User: The target is SorB, the cytochrome subunit of a sulfite dehydrogenase: MKKYLVAAVSVFVFSTQAYAQEQGRELFLTGAKPIACAVCHTLADAGSAGAIGPDLDELKPGKEQILKVMKEGMGAMPSFAQTMSDEERDAVATYVSSVAGQ
The starting binder is a nanobody: QVQLVESGGGLVQAGGSLRLSCAASGFTGRVIDMAWYRQAPGKEREWVAAIIVRTGETRYADSVKGRFTISRDNAKNTVYLQMNSLKPEDTAVYYCNVVERPSPPKIYEYWGQGTQVTVSA

Predicted starting complex, target first:
Amino acid sequence: MKKYLVAAVSVFVFSTQAYAQEQGRELFLTGAKPIACAVCHTLADAGSAGAIGPDLDELKPGKEQILKVMKEGMGAMPSFAQTMSDEERDAVATYVSSVAGQ
Amino acid sequence: QVQLVESGGGLVQAGGSLRLSCAASGFTGRVIDMAWYRQAPGKEREWVAAIIVRTGETRYADSVKGRFTISRDNAKNTVYLQMNSLKPEDTAVYYCNVVERPSPPKIYEYWGQGTQVTVSA
């Protein structure tokens, strides 16, 4: 009983993190609109090698920084505020901030 | 010190054209992107167009695609926005935006003061 309770909590934590990471990764690679992040950015975990924008493994942006830039845009990076939901932007920002520079 | 100076705004009739300029100076690193934004009264600032310095690739908001053209003069470090077929809804203050990478991992963003564009019906 006690070992199953601990195991259940651990499985839930890992499962929710795995789903969030996979949603963020899929959005990064192909799903983000108007343009997928991988087109412009290098991020080794995703296998992307886009050189138009900053190399994210070099930049190592924090989650709040990624969210701000996705919402507002920066230079050639468009705003995603009207083309992706808050949840979708959060999933991308969580993924990128957790894997960049690993 | 980085300076961005926009010019070319003014009053124009619908269907007319304007050309905005942004003279950028004072960078110590590589300019990587140049862009135009606009802000109409009572609205949030809107991304309009950008040019990627390394590749020359341009990008546009859907609301201006086919009517506006962004271009750059590398020799003068100046970016332009050619605005054709202007509509009253294009009325806004237009801001120049420049992204600089002085040294990795640093990225800096700069804004101009803005230039007013008014399109009368």
How does it sit on the target?

Reply: Mainly against the target loop from Met74 to Pro78. Numbering each chain sequentially, binder Asp33, Trp47 and Asn97 hydrogen-bond to that loop's backbone, while Ala35, Ala50, Ile52, Val99 and Glu109 rest against it. Further along the binder's CDR3, Arg101 forms a salt bridge with target Glu58, and Ile107 meets target Pro54 and Leu59. All structures and binding effects here come from computation, not experiment.

User: The first trial is N97Y. Is it an improvement or a regression?

Reply: A large predicted regression. Binder Asn97 hydrogen-bonds to the backbone of target Gly75, and with tyrosine there is no reliable docked position. The ring is probably too bulky for so close an approach.

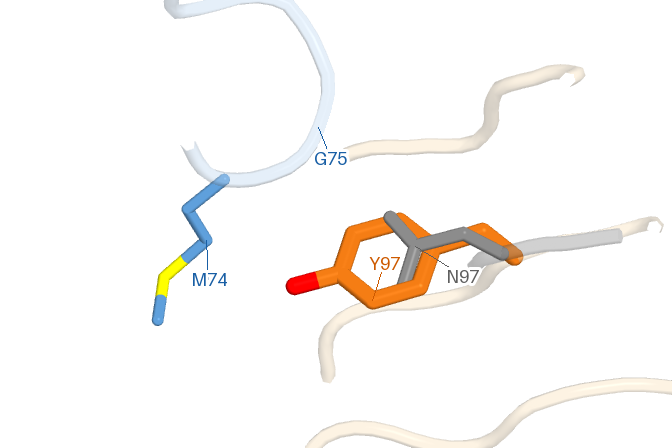
N97Y beside target Met74 and Gly75, with the old side chain gray, the new one orange and target residues blue. Only one of the repeated predictions is pictured each time, with dashes for its possible hydrogen bonds; a bond that most other predictions lack is treated as absent in the text.

User: What does A50Q do to binding?

Reply: It is predicted to weaken it greatly. Binder Ala50 lies against target Ala76, whereas the glutamine variant has no convincing placement. A long polar side chain may not fit where a methyl group sits.

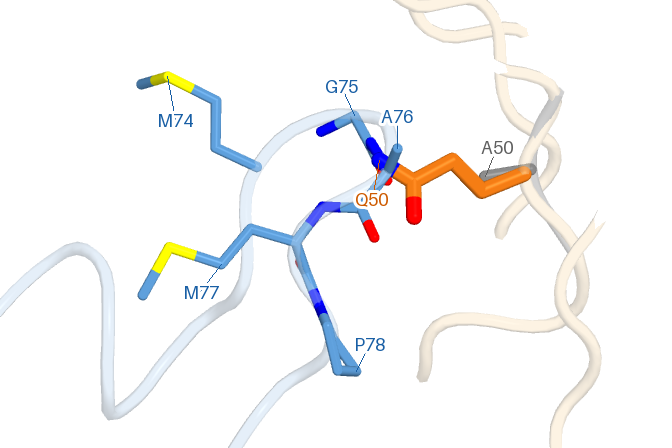
A50Q laid onto the earlier design's pose, with target Met74 through Pro78.

User: What does R59D do to the strength of the complex?

Reply: It weakens the modelled complex sharply. Binder Arg59, in CDR2, only grazes target Ile35, Cys40, Ile52 and Ala76, yet with aspartate the docking becomes uncertain. A short, charged group plausibly suits these largely nonpolar neighbours poorly.

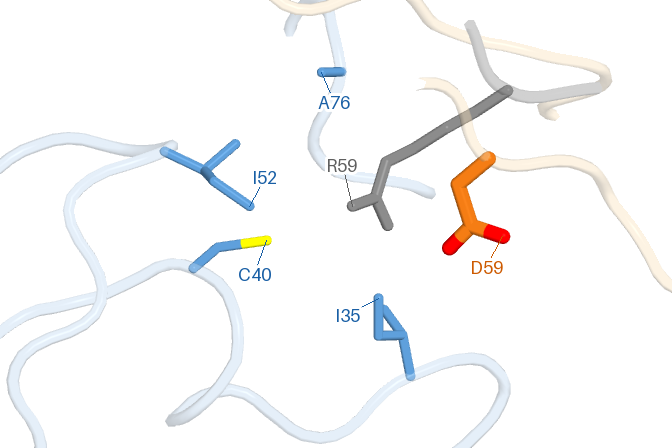
R59D with target Ile35, Cys40, Ile52 and Ala76.

User: Might R59T be expected to bind more poorly?

Reply: Yes, poorer binding is expected, though the drop is smaller than with aspartate. Again no dependable pose emerges. Threonine is neutral but short, so it may lack the reach of arginine's hydrocarbon stem.

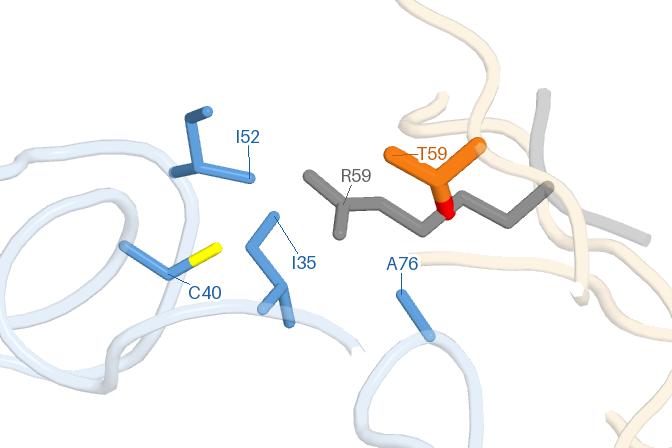
R59T with target Ile35, Cys40, Ile52 and Ala76.

User: Hypothetically, would P104A make the binder worse or better?

Reply: Neither, by prediction. Binder Pro104 rests on target Glu58, while alanine makes no lasting contact. Binder Ile107 also loses target Leu59, but binder Glu44 gains a salt bridge with target Lys71, which may compensate. The working design is still the starting one.

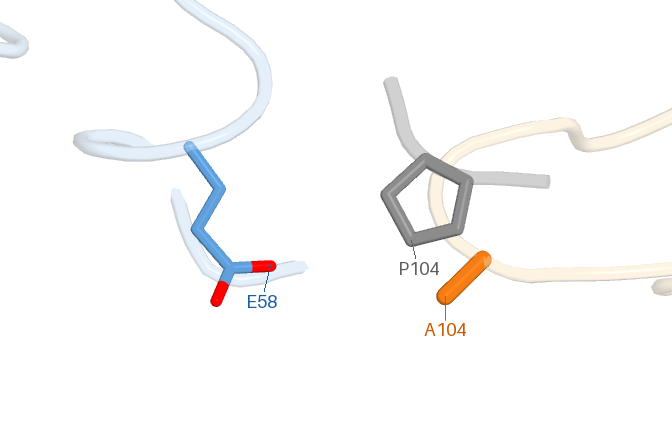
P104A with target Glu58.

User: Is A50S an improvement or a regression?

Reply: A severe regression in the model. The binder's alanine touches target Ala76, and the serine variant cannot be placed with confidence. Serine adds only a hydroxyl, which suggests that this spot tolerates little extra size or polarity.

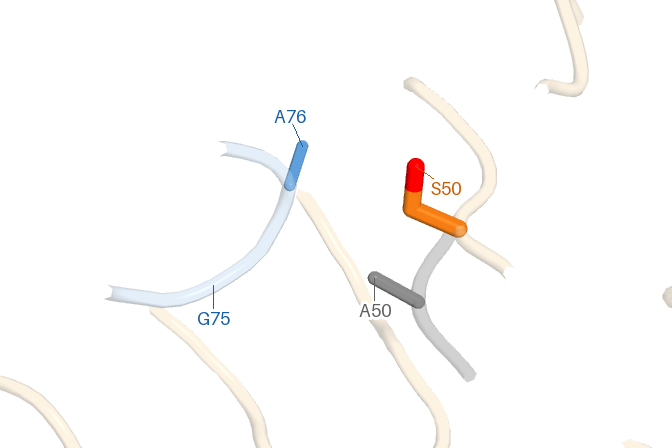
A50S with target Gly75 and Ala76.

User: What does P105E do to binding?

Reply: It strengthens predicted binding, so the change enters the working design. Proline and glutamate alike only brush target Glu58 and Leu59, but binder Arg101 gains contact with target Pro54. Removing proline may let CDR3 settle differently, though the contacts leave the cause unclear.

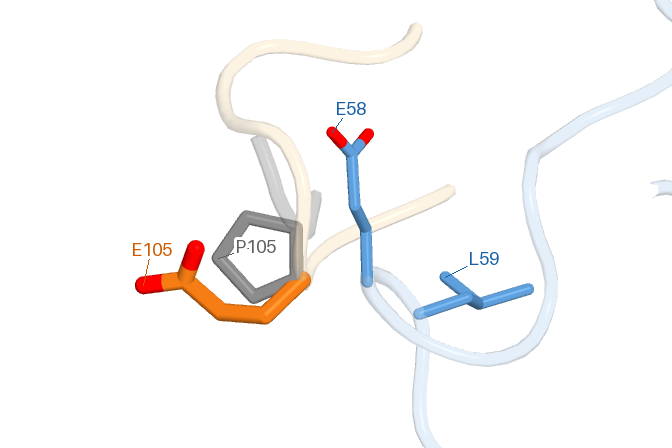
P105E with target Glu58 and Leu59.

User: What does D33N do to the strength of the complex?

Reply: It is computed to weaken it. Like the binder's aspartate, asparagine touches target Ala76 and bonds to its backbone, but it loses contact with target Gly75. Binder Ile52 also leaves target Ala76, while binder Tyr37 gains a hydrogen bond to the target's Gly75 backbone. A carboxylate may be the better partner for this loop.

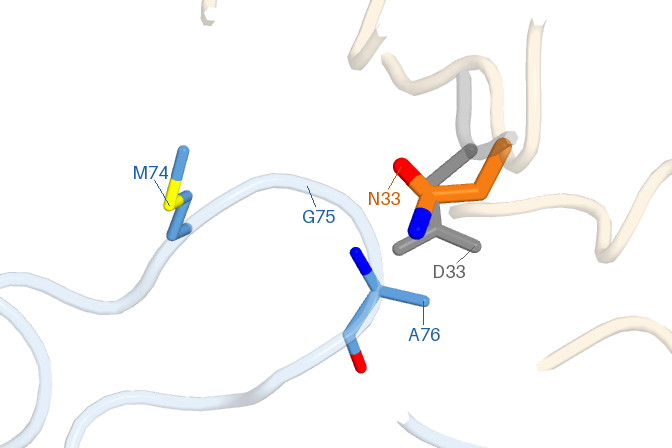
D33N with target Met74, Gly75 and Ala76.

User: Might E109D be expected to bind more poorly?

Reply: No, it should bind better according to the prediction, and it joins P105E in the working design. Binder Glu109 by now has a salt bridge with target Lys68; aspartate gives that up but stays against target Met74. Binder Tyr37 gains contact with target Gly73 and hydrogen bonds to the backbone of target Gly75 and Met77. Binder Asp33 and Ile52 stop packing against target Ala76, and binder Pro104 leaves target Glu58. The shorter side chain may allow a shift whose new bonds outweigh those losses.

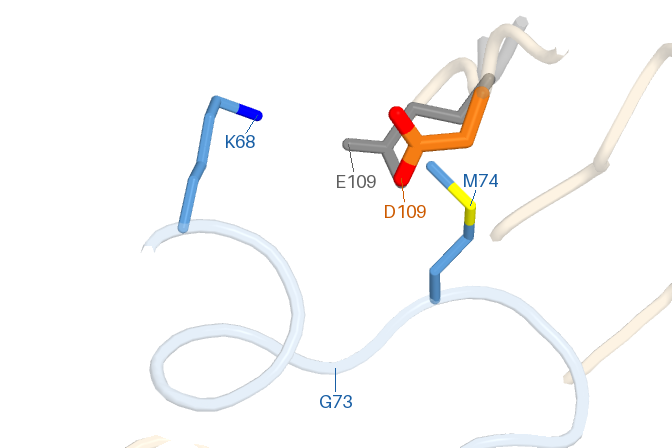
E109D with target Lys68, Gly73 and Met74.

User: Would E57M make the binder worse or better?

Reply: Neither, as modelled, so it is not kept. Binder Glu57, in CDR2, has no persistent partner. Methionine reaches target Ile52, but this nonpolar contact apparently adds little.

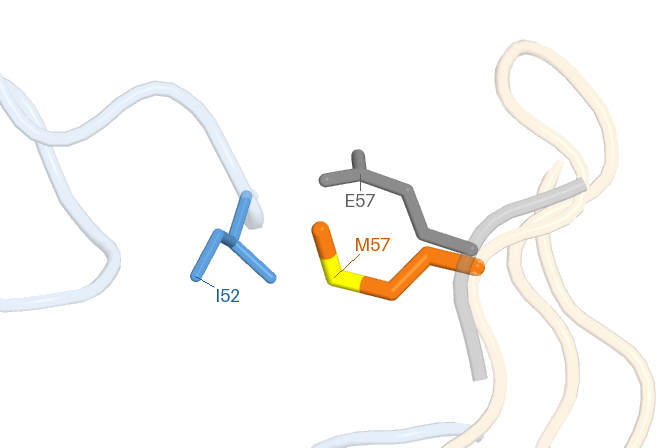
E57M with target Ile52.

User: Is A50N an improvement or a regression?

Reply: A major predicted regression. Asparagine still meets target Ala76, as alanine does, but binder Ile52 loses its contact with the target's own Ile52. Like glutamine and serine, asparagine is both larger and more polar than alanine, so either property could be responsible.

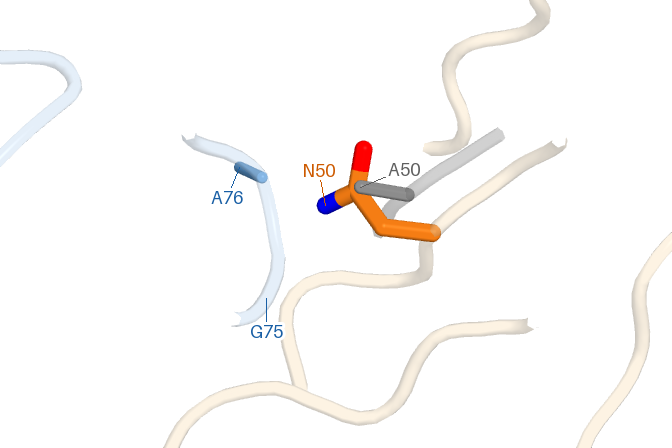
A50N with target Gly75 and Ala76.

User: What does R59L do to binding?

Reply: It strengthens computed binding and is carried forward with P105E and E109D. Binder Arg59 lies against target Ile52 at this stage, while leucine only skims target Ile52 and Ala76, so closer contact does not explain the gain. Leucine may offer more hydrocarbon than aspartate or threonine without bringing arginine's charge to a nonpolar patch.

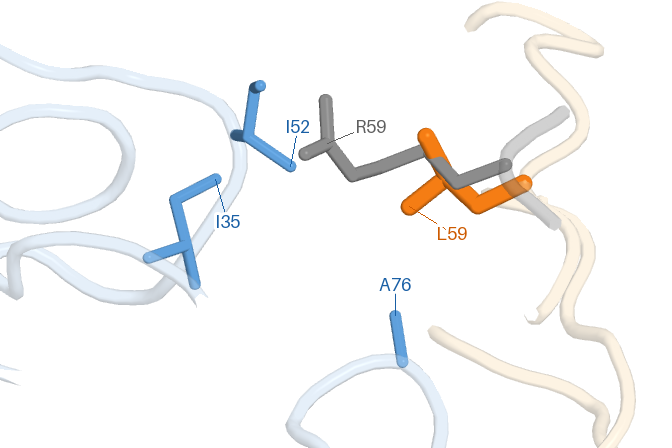
R59L with target Ile35, Ile52 and Ala76.

User: What does D33L do to the strength of the complex?

Reply: It weakens the predicted complex drastically. Binder Asp33 hydrogen-bonds to the backbone of target Ala76, which leucine's side chain cannot do, and the variant finds no trustworthy pose. Asparagine keeps that bond and costs less, suggesting that the bond matters.

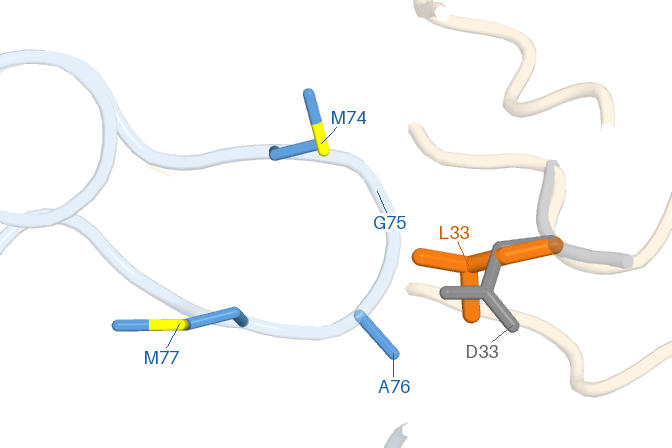
D33L laid onto the earlier design's pose, with target Met74 through Met77.

User: Might L59M be expected to bind more poorly?

Reply: No, predicted binding is similar, and leucine stays. The binder's methionine settles against target Ile52, which leucine only skims, without a clear benefit. Either sizeable nonpolar side chain seems to serve.

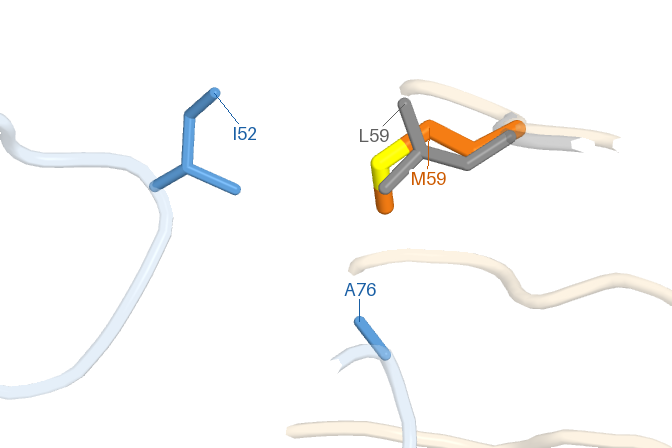
L59M with target Ile52 and Ala76.

User: Would E57I make the binder worse or better?

Reply: Neither, in the model, so glutamate remains. Binder Glu57 now brushes target Ile52, and isoleucine holds no regular contact. Together with the methionine trial, this suggests a peripheral position.

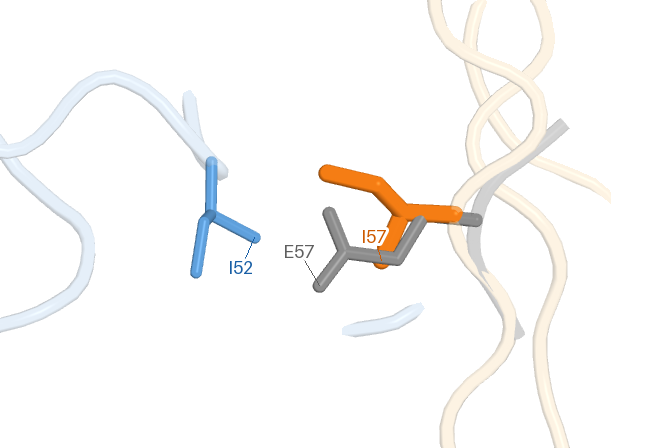
E57I with target Ile52.

User: Is A35W an improvement or a regression?

Reply: A steep predicted regression. Binder Ala35, in CDR1, sits against target Gly75, and with tryptophan no credible complex emerges. Glycine lets the target's backbone come very close, probably leaving no room for a double ring.

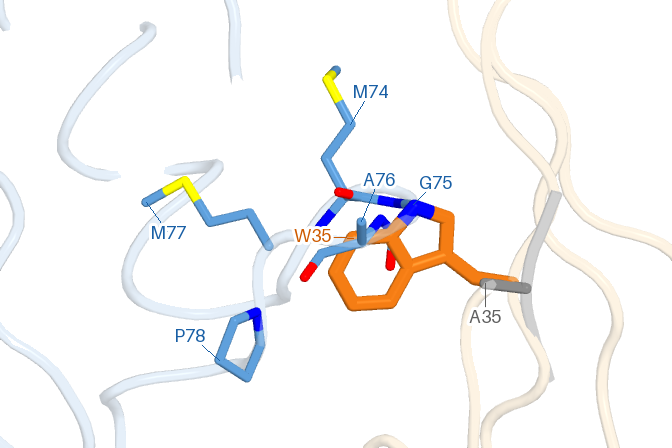
A35W laid onto the earlier design's pose, with target Met74 through Pro78.

User: What does R101E do to binding?

Reply: It weakens predicted binding. Binder Arg101 pairs with target Glu58, whereas glutamate has no stable partner and is probably repelled by that like charge. Binder Pro104 regains contact with target Glu58, apparently too little to compensate.

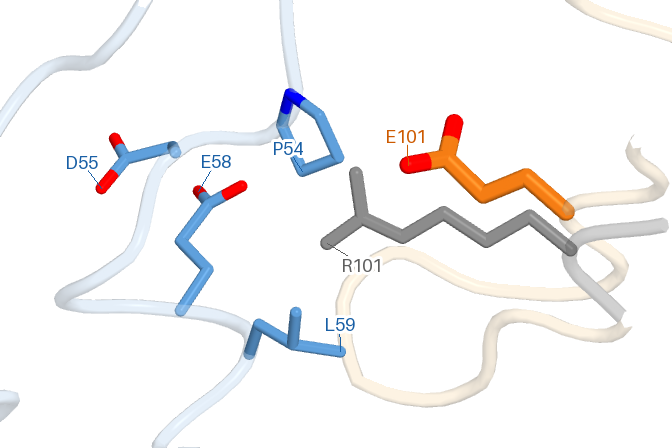
R101E with target Pro54, Asp55, Glu58 and Leu59.

User: Which design is best overall?

Reply: The one carrying R59L+P105E+E109D, which is predicted to bind far better than the start: QVQLVESGGGLVQAGGSLRLSCAASGFTGRVIDMAWYRQAPGKEREWVAAIIVRTGETLYADSVKGRFTISRDNAKNTVYLQMNSLKPEDTAVYYCNVVERPSPEKIYDYWGQGTQVTVSA

Its modelled interface is a confident one. Binder Tyr37 hydrogen-bonds to the backbone of target Met74, Gly75 and Met77, and binder Glu105 forms a salt bridge with target Lys60, a pairing not seen when that change first enters.

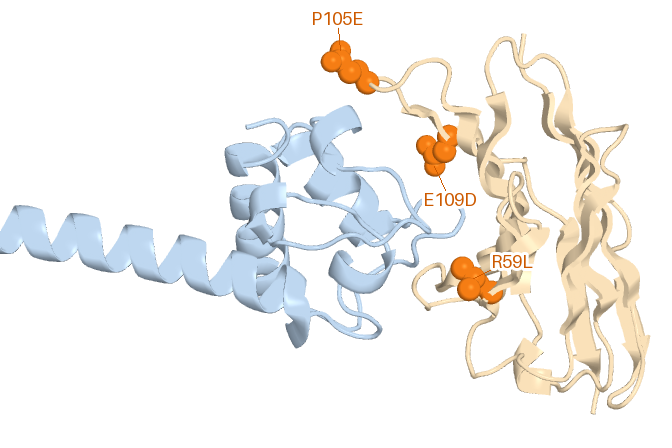
The whole final complex, with the target pale blue, the binder pale orange and the side chains that differ from the start as orange spheres.

User: What does this target want from a binder?

Reply: The predictions favor a close fit around the target loop from Gly73 to Pro78, held by hydrogen bonds to its backbone. Binder Asp33, Tyr37, Trp47 and Asn97 supply those bonds, though only positions 33 and 97 are tested. Binder Ala35 and Ala50 provide small nonpolar surfaces against target Gly75 and Ala76, while binder Val99, Ile107 and Asp109 cover target Met74.

Around that core, the predictions favor leucine or methionine at binder position 59, near target Ile52, and arginine at 101, facing target Glu58. They also prefer glutamate to proline at binder position 105 and aspartate to glutamate at 109. Positions 57 and 104 tolerate the changes tried without gaining from them.

On the binder, they argue against bulky rings at 35 or 97, larger polar residues at 50, replacing the aspartate at 33, short polar residues at 59, and a negative charge at 101.